# A minibinder for a bacterial HTH arsR-type domain-containing protein

Our target is a bacterial HTH arsR-type domain-containing protein.

Target sequence: MNSIFKALADPTRRKVLELLRERPMTAGELADRFPVSRPTMSAHFAVLKEADLIDSLKIGTTITYQLKLTVLEDALLGFARLFSPTAEEPATPRTDPTPPQEGTTK

Starting binder: DPIKRHIRRQLDRYIARARRVGDREALRQFEEFARRFDAARTDDEMERVIDEAVAEAIAEARRRGLPESGIATRYLRHLRSQLRFLLRLRRAAQ

Predicted complex (target, then binder):
Amino acid sequence: MNSIFKALADPTRRKVLELLRERPMTAGELADRFPVSRPTMSAHFAVLKEADLIDSLKIGTTITYQLKLTVLEDALLGFARLFSPTAEEPATPRTDPTPPQEGTTK
Amino acid sequence: DPIKRHIRRQLDRYIARARRVGDREALRQFEEFARRFDAARTDDEMERVIDEAVAEAIAEARRRGLPESGIATRYLRHLRSQLRFLLRLRRAAQ
């Protein structure tokens, strides 16, 4: 329904986010990690940008992508509140942007 | 400088989040880094300031007996990774 769920539905896009969580990458570096065409990868980047999950910055002629860590964490935090209504925002409600693994903390 | 502006925007999001979740120590560290980063005028100064901020976050976590994977350390390391990457590309394009 919302653009973040659409963006996360695809395994290639989830892997792109995982890679960018470790460090930023160029468009070429990201495309080289996948056995798909450059137009297909560009479409994936566009979906991620539309969801506001990544940002781009052009350095010279090179397009770079960076994960927007707070956007991902805010989405995950909001999600957790739907499924854990007793989980208020106590003194240390810290979240890790690793949504598919642990559902409680990190 | 578009790189400095990009890094500063990410830092502003970190500050807003630290306030929202009530992490006073992370907020203090992010605001101190912001002050020093705003004063940095060269690429080398920007790198020095963020390297020092990461080192200070790790040292503070150790003094408090907190894990080094806490919010301030993770966020500042992520920001340093972005800065280093972007500066490396700019230097290669010169």

Every structure here is a prediction, and every outcome is computed from the modelled interface rather than measured.

## The target helix from L69 to D74

We begin with the binder mutant R20K+I71M, and computed binding stays about level. R20, on the binder's helix 1, forms a salt bridge with target D74, which the shorter lysine does not maintain. Position 71, on helix 4, has no lasting contact as either isoleucine or methionine. That bridge looks dispensable, and the starting design remains the current lead.

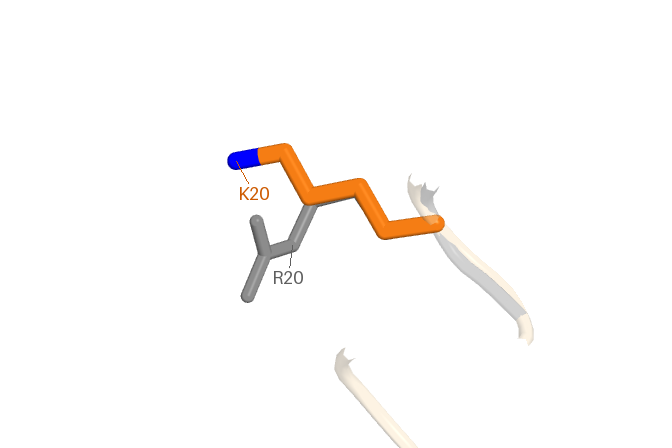
R20K is shown with the old binder laid onto the new pose, the old side chain gray and the new one orange, while target residues, blue in close-ups, are too distant to appear. Here and below, any dashes link polar atoms that lie close in one sampled model; some don't hold up in repeat predictions, and the text doesn't count them.

Next comes Y14K+H78I, which ranks far worse. In the current lead, Y14 on helix 1 rests against target T70, and H78 on helix 4 against target L69. The mutant has no reliable placement on the target, so we cannot read its contacts. Perhaps these rings help seat the two helices, but we cannot divide the blame between the swaps.

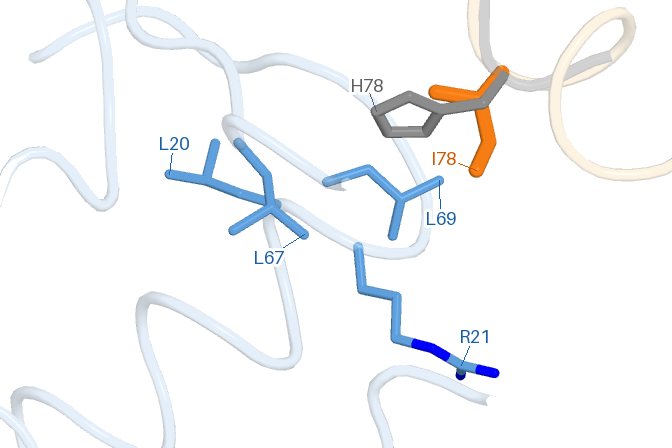
H78I, laid onto the earlier design's pose, appears with target L20, R21, L67 and L69.

With I71L+Y75D, computed binding goes down sharply. Binder Y75 lies against target L69, T70 and E73 and hydrogen-bonds to E73; after the swaps, the binding mode is uncertain. Aspartate offers little nonpolar surface and would bring a negative charge toward that glutamate. Since I71 has no regular partner, position 75 is the likelier cause.

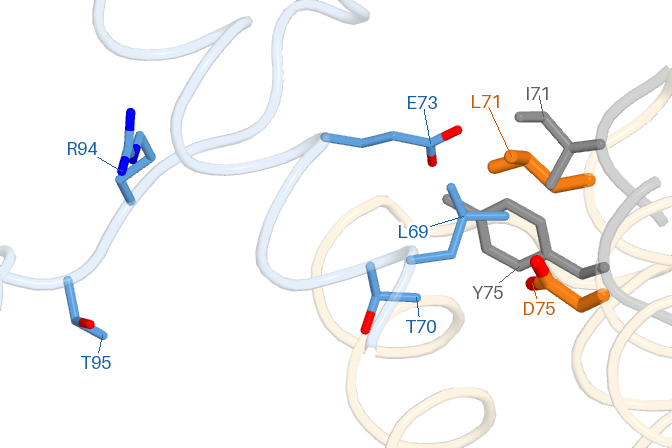
Y75D+I71L is shown among target L69, T70, E73, R94 and T95.

## The target strands around Q66 and the adjoining helix

Now take H6F+I71L. It is inferior to the current lead by the score. H6, on the binder's helix 1, touches target D55 and L57 and hydrogen-bonds to Q66. Phenylalanine touches all three, but its ring cannot make that bond. Position 71 stays out of contact, so I suspect the missing hydrogen bond.

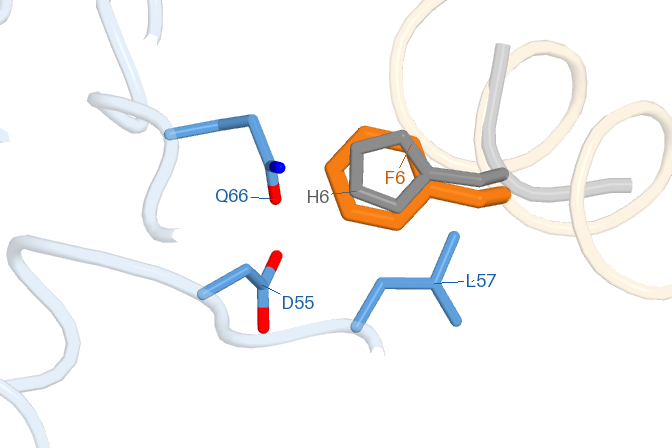
H6F is shown beside target D55, L57 and Q66.

The mutant R17L+Q82N is predicted to destabilize the complex. On helix 1, leucine keeps R17's contact with target T70 but gives up the salt bridge to D74. On helix 4, shortening Q82 to asparagine keeps target Q66 within reach and loses P24. The binder also shifts, and its R9 gains a bridge to target D55, apparently too little compensation. Either loss could matter.

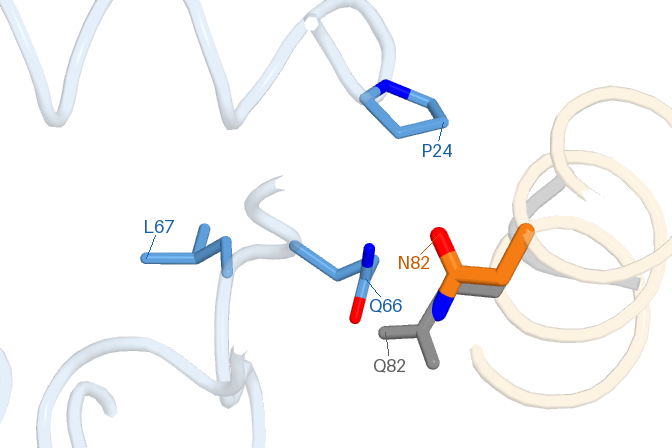
Q82N appears with target P24, Q66 and L67.

For H6I+Q82N, computed binding goes down a long way. No dependable arrangement emerges to compare with H6's bond to target Q66 or Q82's contacts with target P24 and Q66. Isoleucine has no side-chain hydrogen-bonding group, and asparagine has less reach than glutamine. Disturbing both neighbours of Q66 at once may be too much.

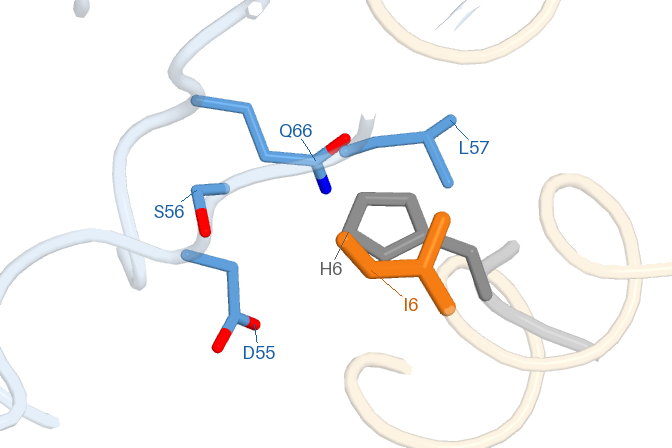
H6I is drawn with target D55, S56, L57 and Q66.

Back on helix 4, I71L+Y75T ranks far below the current lead. The binder cannot be placed with any certainty. Threonine is uncharged, so repulsion alone cannot explain the results at position 75. A short, branched side chain probably covers too little of the target surface that tyrosine meets at L69, T70 and E73, though I71L is also present.

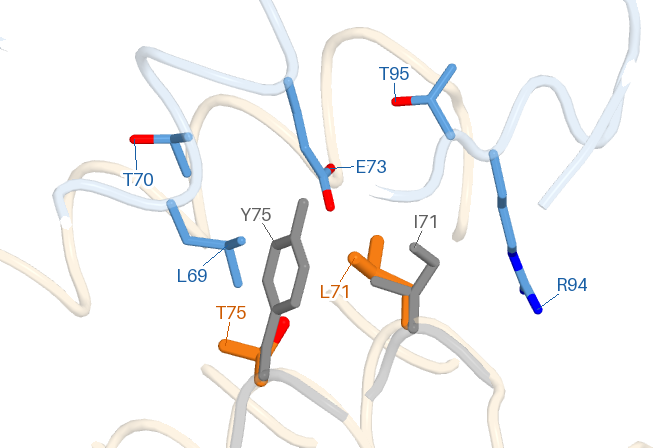
Y75T+I71L, laid onto the earlier design's pose, is shown with target L69, T70, E73, R94 and T95.

Here is a single swap, R17Y, and it ranks worse. Tyrosine still lies against target T70 and even touches D74, but it cannot replace arginine's salt bridge to that aspartate. Leucine loses the same bridge, which suggests that binder position 17 benefits from a positive charge as well as from packing.

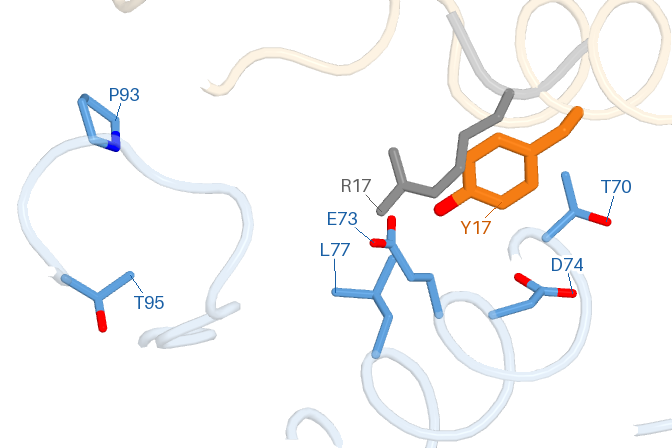
R17Y appears with target T70, E73, D74, L77, P93 and T95.

The pair I71L+Q82M leaves computed binding essentially unchanged. Methionine reaches target P24 and Q66 just as glutamine does, L71 finds no consistent partner, and binder H6 adds packing against Q66. Reach may matter more than polarity at position 82. The leucine at 71 also looks harmless here, pointing toward its companions in the earlier mutants. We keep the starting design.

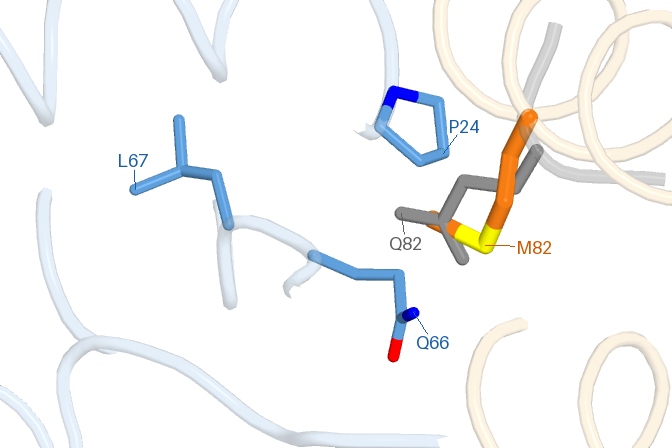
Q82M is shown beside target P24, Q66 and L67.

What about H6R+S81N? By the score, it is inferior. Arginine keeps the contact with target L57, forms a salt bridge to D55 and bonds to the backbone of S56, but histidine's bond to Q66 is gone. On helix 4, S81 only grazes target E22, R23 and P24, whereas asparagine bonds to the backbone of E22. So new polar contacts do not guarantee a gain. Losing Q66 may outweigh them, though neither swap is tested alone.

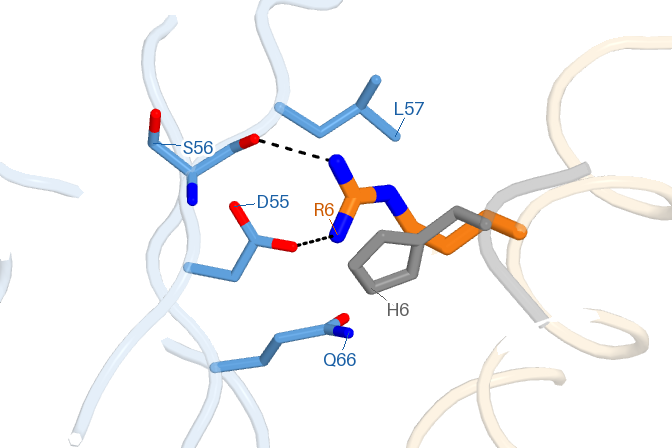
H6R is drawn among target D55, S56, L57 and Q66.

On its own, Y75R is predicted to destabilize the complex severely. You might expect arginine to pair with target E73, yet tyrosine's contacts give way to no convincing binding mode at all. The target patch at L69 and T70 seems to prefer a substantial nonpolar partner over a charge of either sign.

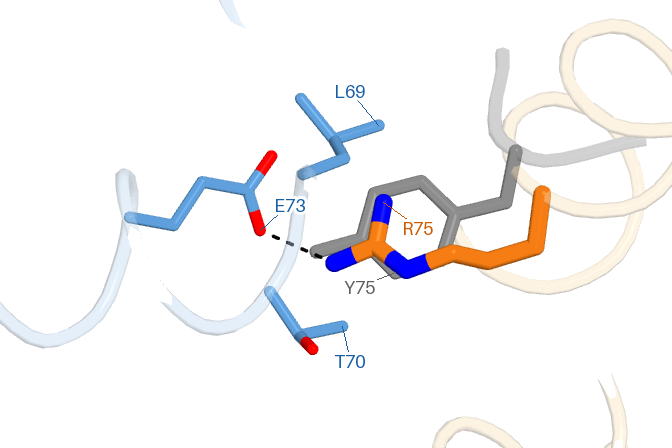
Y75R appears beside target L69, T70 and E73.

## The target loop at R23 and the surfaces beside it

With Q10N+S81V, computed binding goes up. Q10, on helix 1, only brushes target D55 and K68, and asparagine holds no regular contact there. Valine turns serine's glancing approach into packing against target R23, plausibly along the nonpolar part of that arginine. Binder H6 also gains packing against target Q66. Valine is the tempting explanation, but the swaps arrive together, and both enter the current lead.

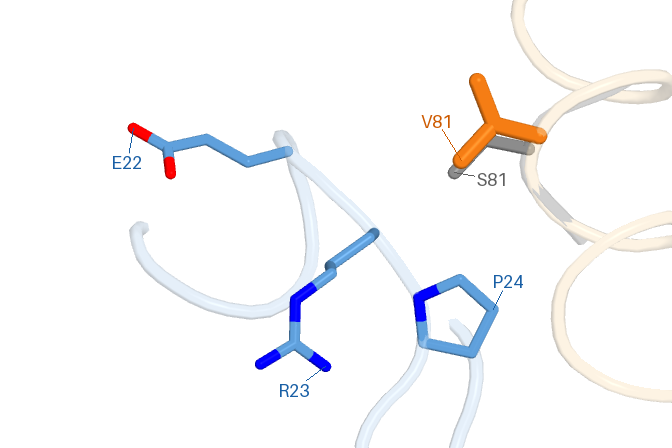
S81V is shown with target E22, R23 and P24.

Against this new lead, I3F+L86I ranks far worse. I3, on helix 1, touches target I59, and phenylalanine adds L57. On helix 4, L86 meets target L57 and T64, while isoleucine meets L57 and I59. Both new side chains thus converge on one hydrophobic patch and might crowd it, but the contacts do not explain so large a drop.

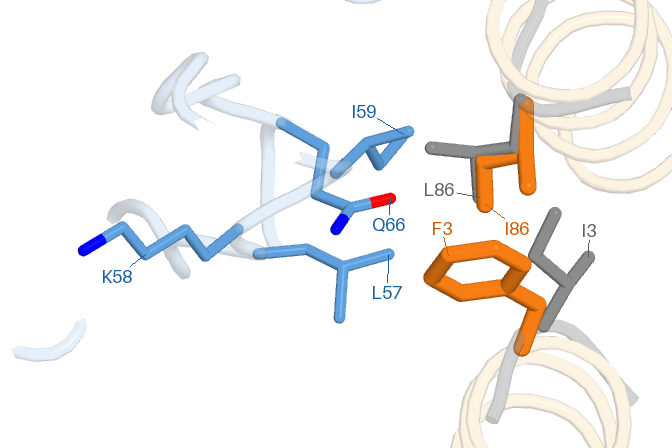
L86I+I3F is shown with target L57, K58, I59 and Q66, the old binder laid onto the new pose.

Next is Y75W, and computed binding goes down. Tryptophan retains the contacts with target L69 and T70 and the hydrogen bond to E73, losing only the packing against E73. Its nonpolar surface may be why it fares less badly than aspartate, threonine or arginine, while its bulk may fit awkwardly. Keeping that hydrogen bond is evidently not sufficient.

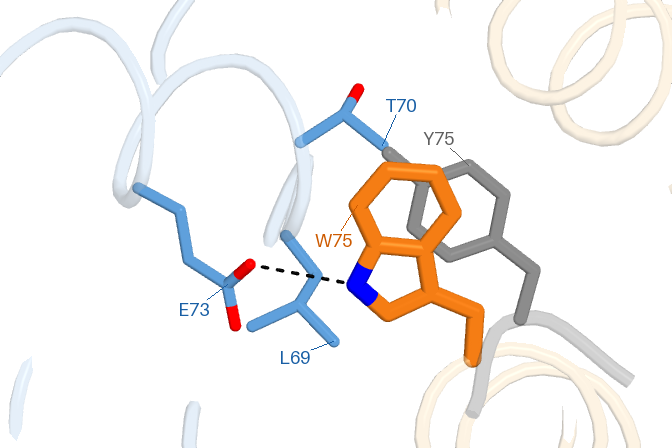
Y75W is drawn with target L69, T70 and E73.

The single swap H6N is superior to the current lead by the score. Asparagine gives up histidine's packing against target D55 and Q66 but keeps the L57 contact and the hydrogen bond to Q66. Elsewhere, binder N10 gains its own bond to Q66, binder L89 reaches target T62, and binder L86 leaves target T64. A compact polar partner for Q66 seems to suit position 6, which fits the phenylalanine, isoleucine and arginine results. We carry N6 forward.

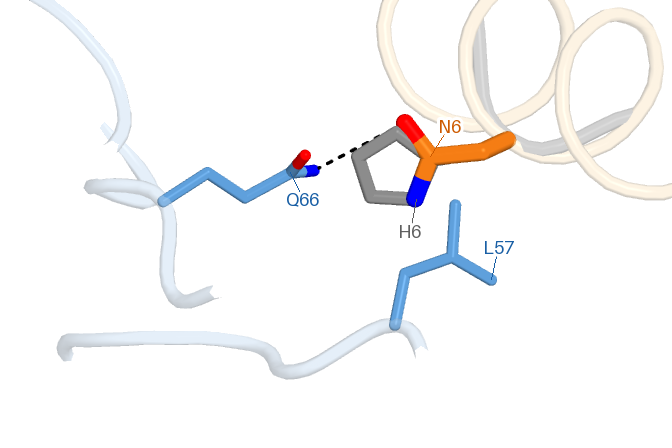
H6N appears with target L57 and Q66, the old binder laid onto the new pose.

Now consider Y75L+F85E, which is predicted to stabilize the complex. Leucine keeps only target T70 from tyrosine's contacts and loses the bond to E73. Further along helix 4, F85 lies against target P24, M25 and T64; glutamate instead lies against R23 and P24 and forms a salt bridge with R23.

The changes spread. Binder R13 gains a bridge to target D55, binder Q82 bonds to the backbone of target L67, and binder L86 meets target P24. Meanwhile, binder I3, N10 and L89 lose their respective contacts with target I59, Q66 and T62. My reading is that leucine preserves enough nonpolar surface while the new charge pairs help, but we cannot tell whether Y75L is useful or merely tolerated. Both swaps join the current lead.

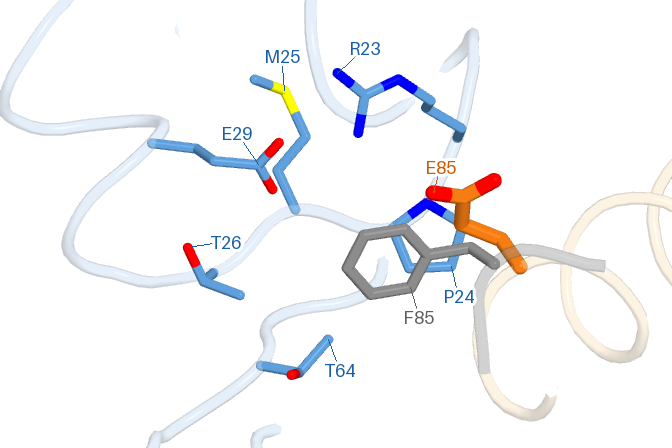
F85E is shown with target R23, P24, M25, T26, E29 and T64.

## The interface as a whole

The best design overall carries H6N+Q10N+Y75L+S81V+F85E. It ranks far better than the start, and its interface is predicted with confidence.

Final binder: DPIKRNIRRNLDRYIARARRVGDREALRQFEEFARRFDAARTDDEMERVIDEAVAEAIAEARRRGLPESGIATRLLRHLRVQLRELLRLRRAAQ

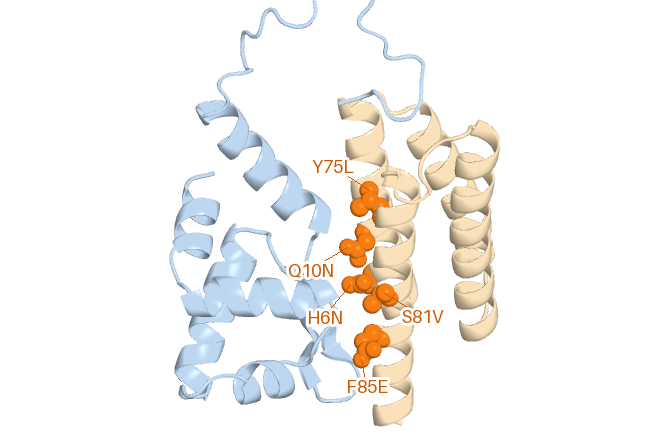
The whole final complex is shown with the target pale blue, the binder pale orange and the side chains that differ from the start as orange spheres.

So what does this target want? On the binder's helix 1, the predictions favor a compact hydrogen-bonding residue at position 6, facing target Q66, and arginine at 17, which in the final model bridges to target E73 and D74. Binder R13 adds a bridge to target D55, while position 20 appears to accept lysine. The rings of binder Y14 and H78, against target T70 and L69, are worth keeping, although they are only tested together.

On helix 4, the predictions favor tyrosine at 75, or leucine in company with E85. They favor a small hydrophobic residue at 81 and an acid at 85, both against target R23, with the caveat that each arrives alongside another swap. Position 82 seems to need the reach of glutamine or methionine, while 71 looks permissive among the hydrophobic residues tried.

The predictions argue against short polar or charged residues at 75, neutral replacements at 17, side chains at 6 that abandon the bond to target Q66, and the pair I3F+L86I beside target L57 and I59.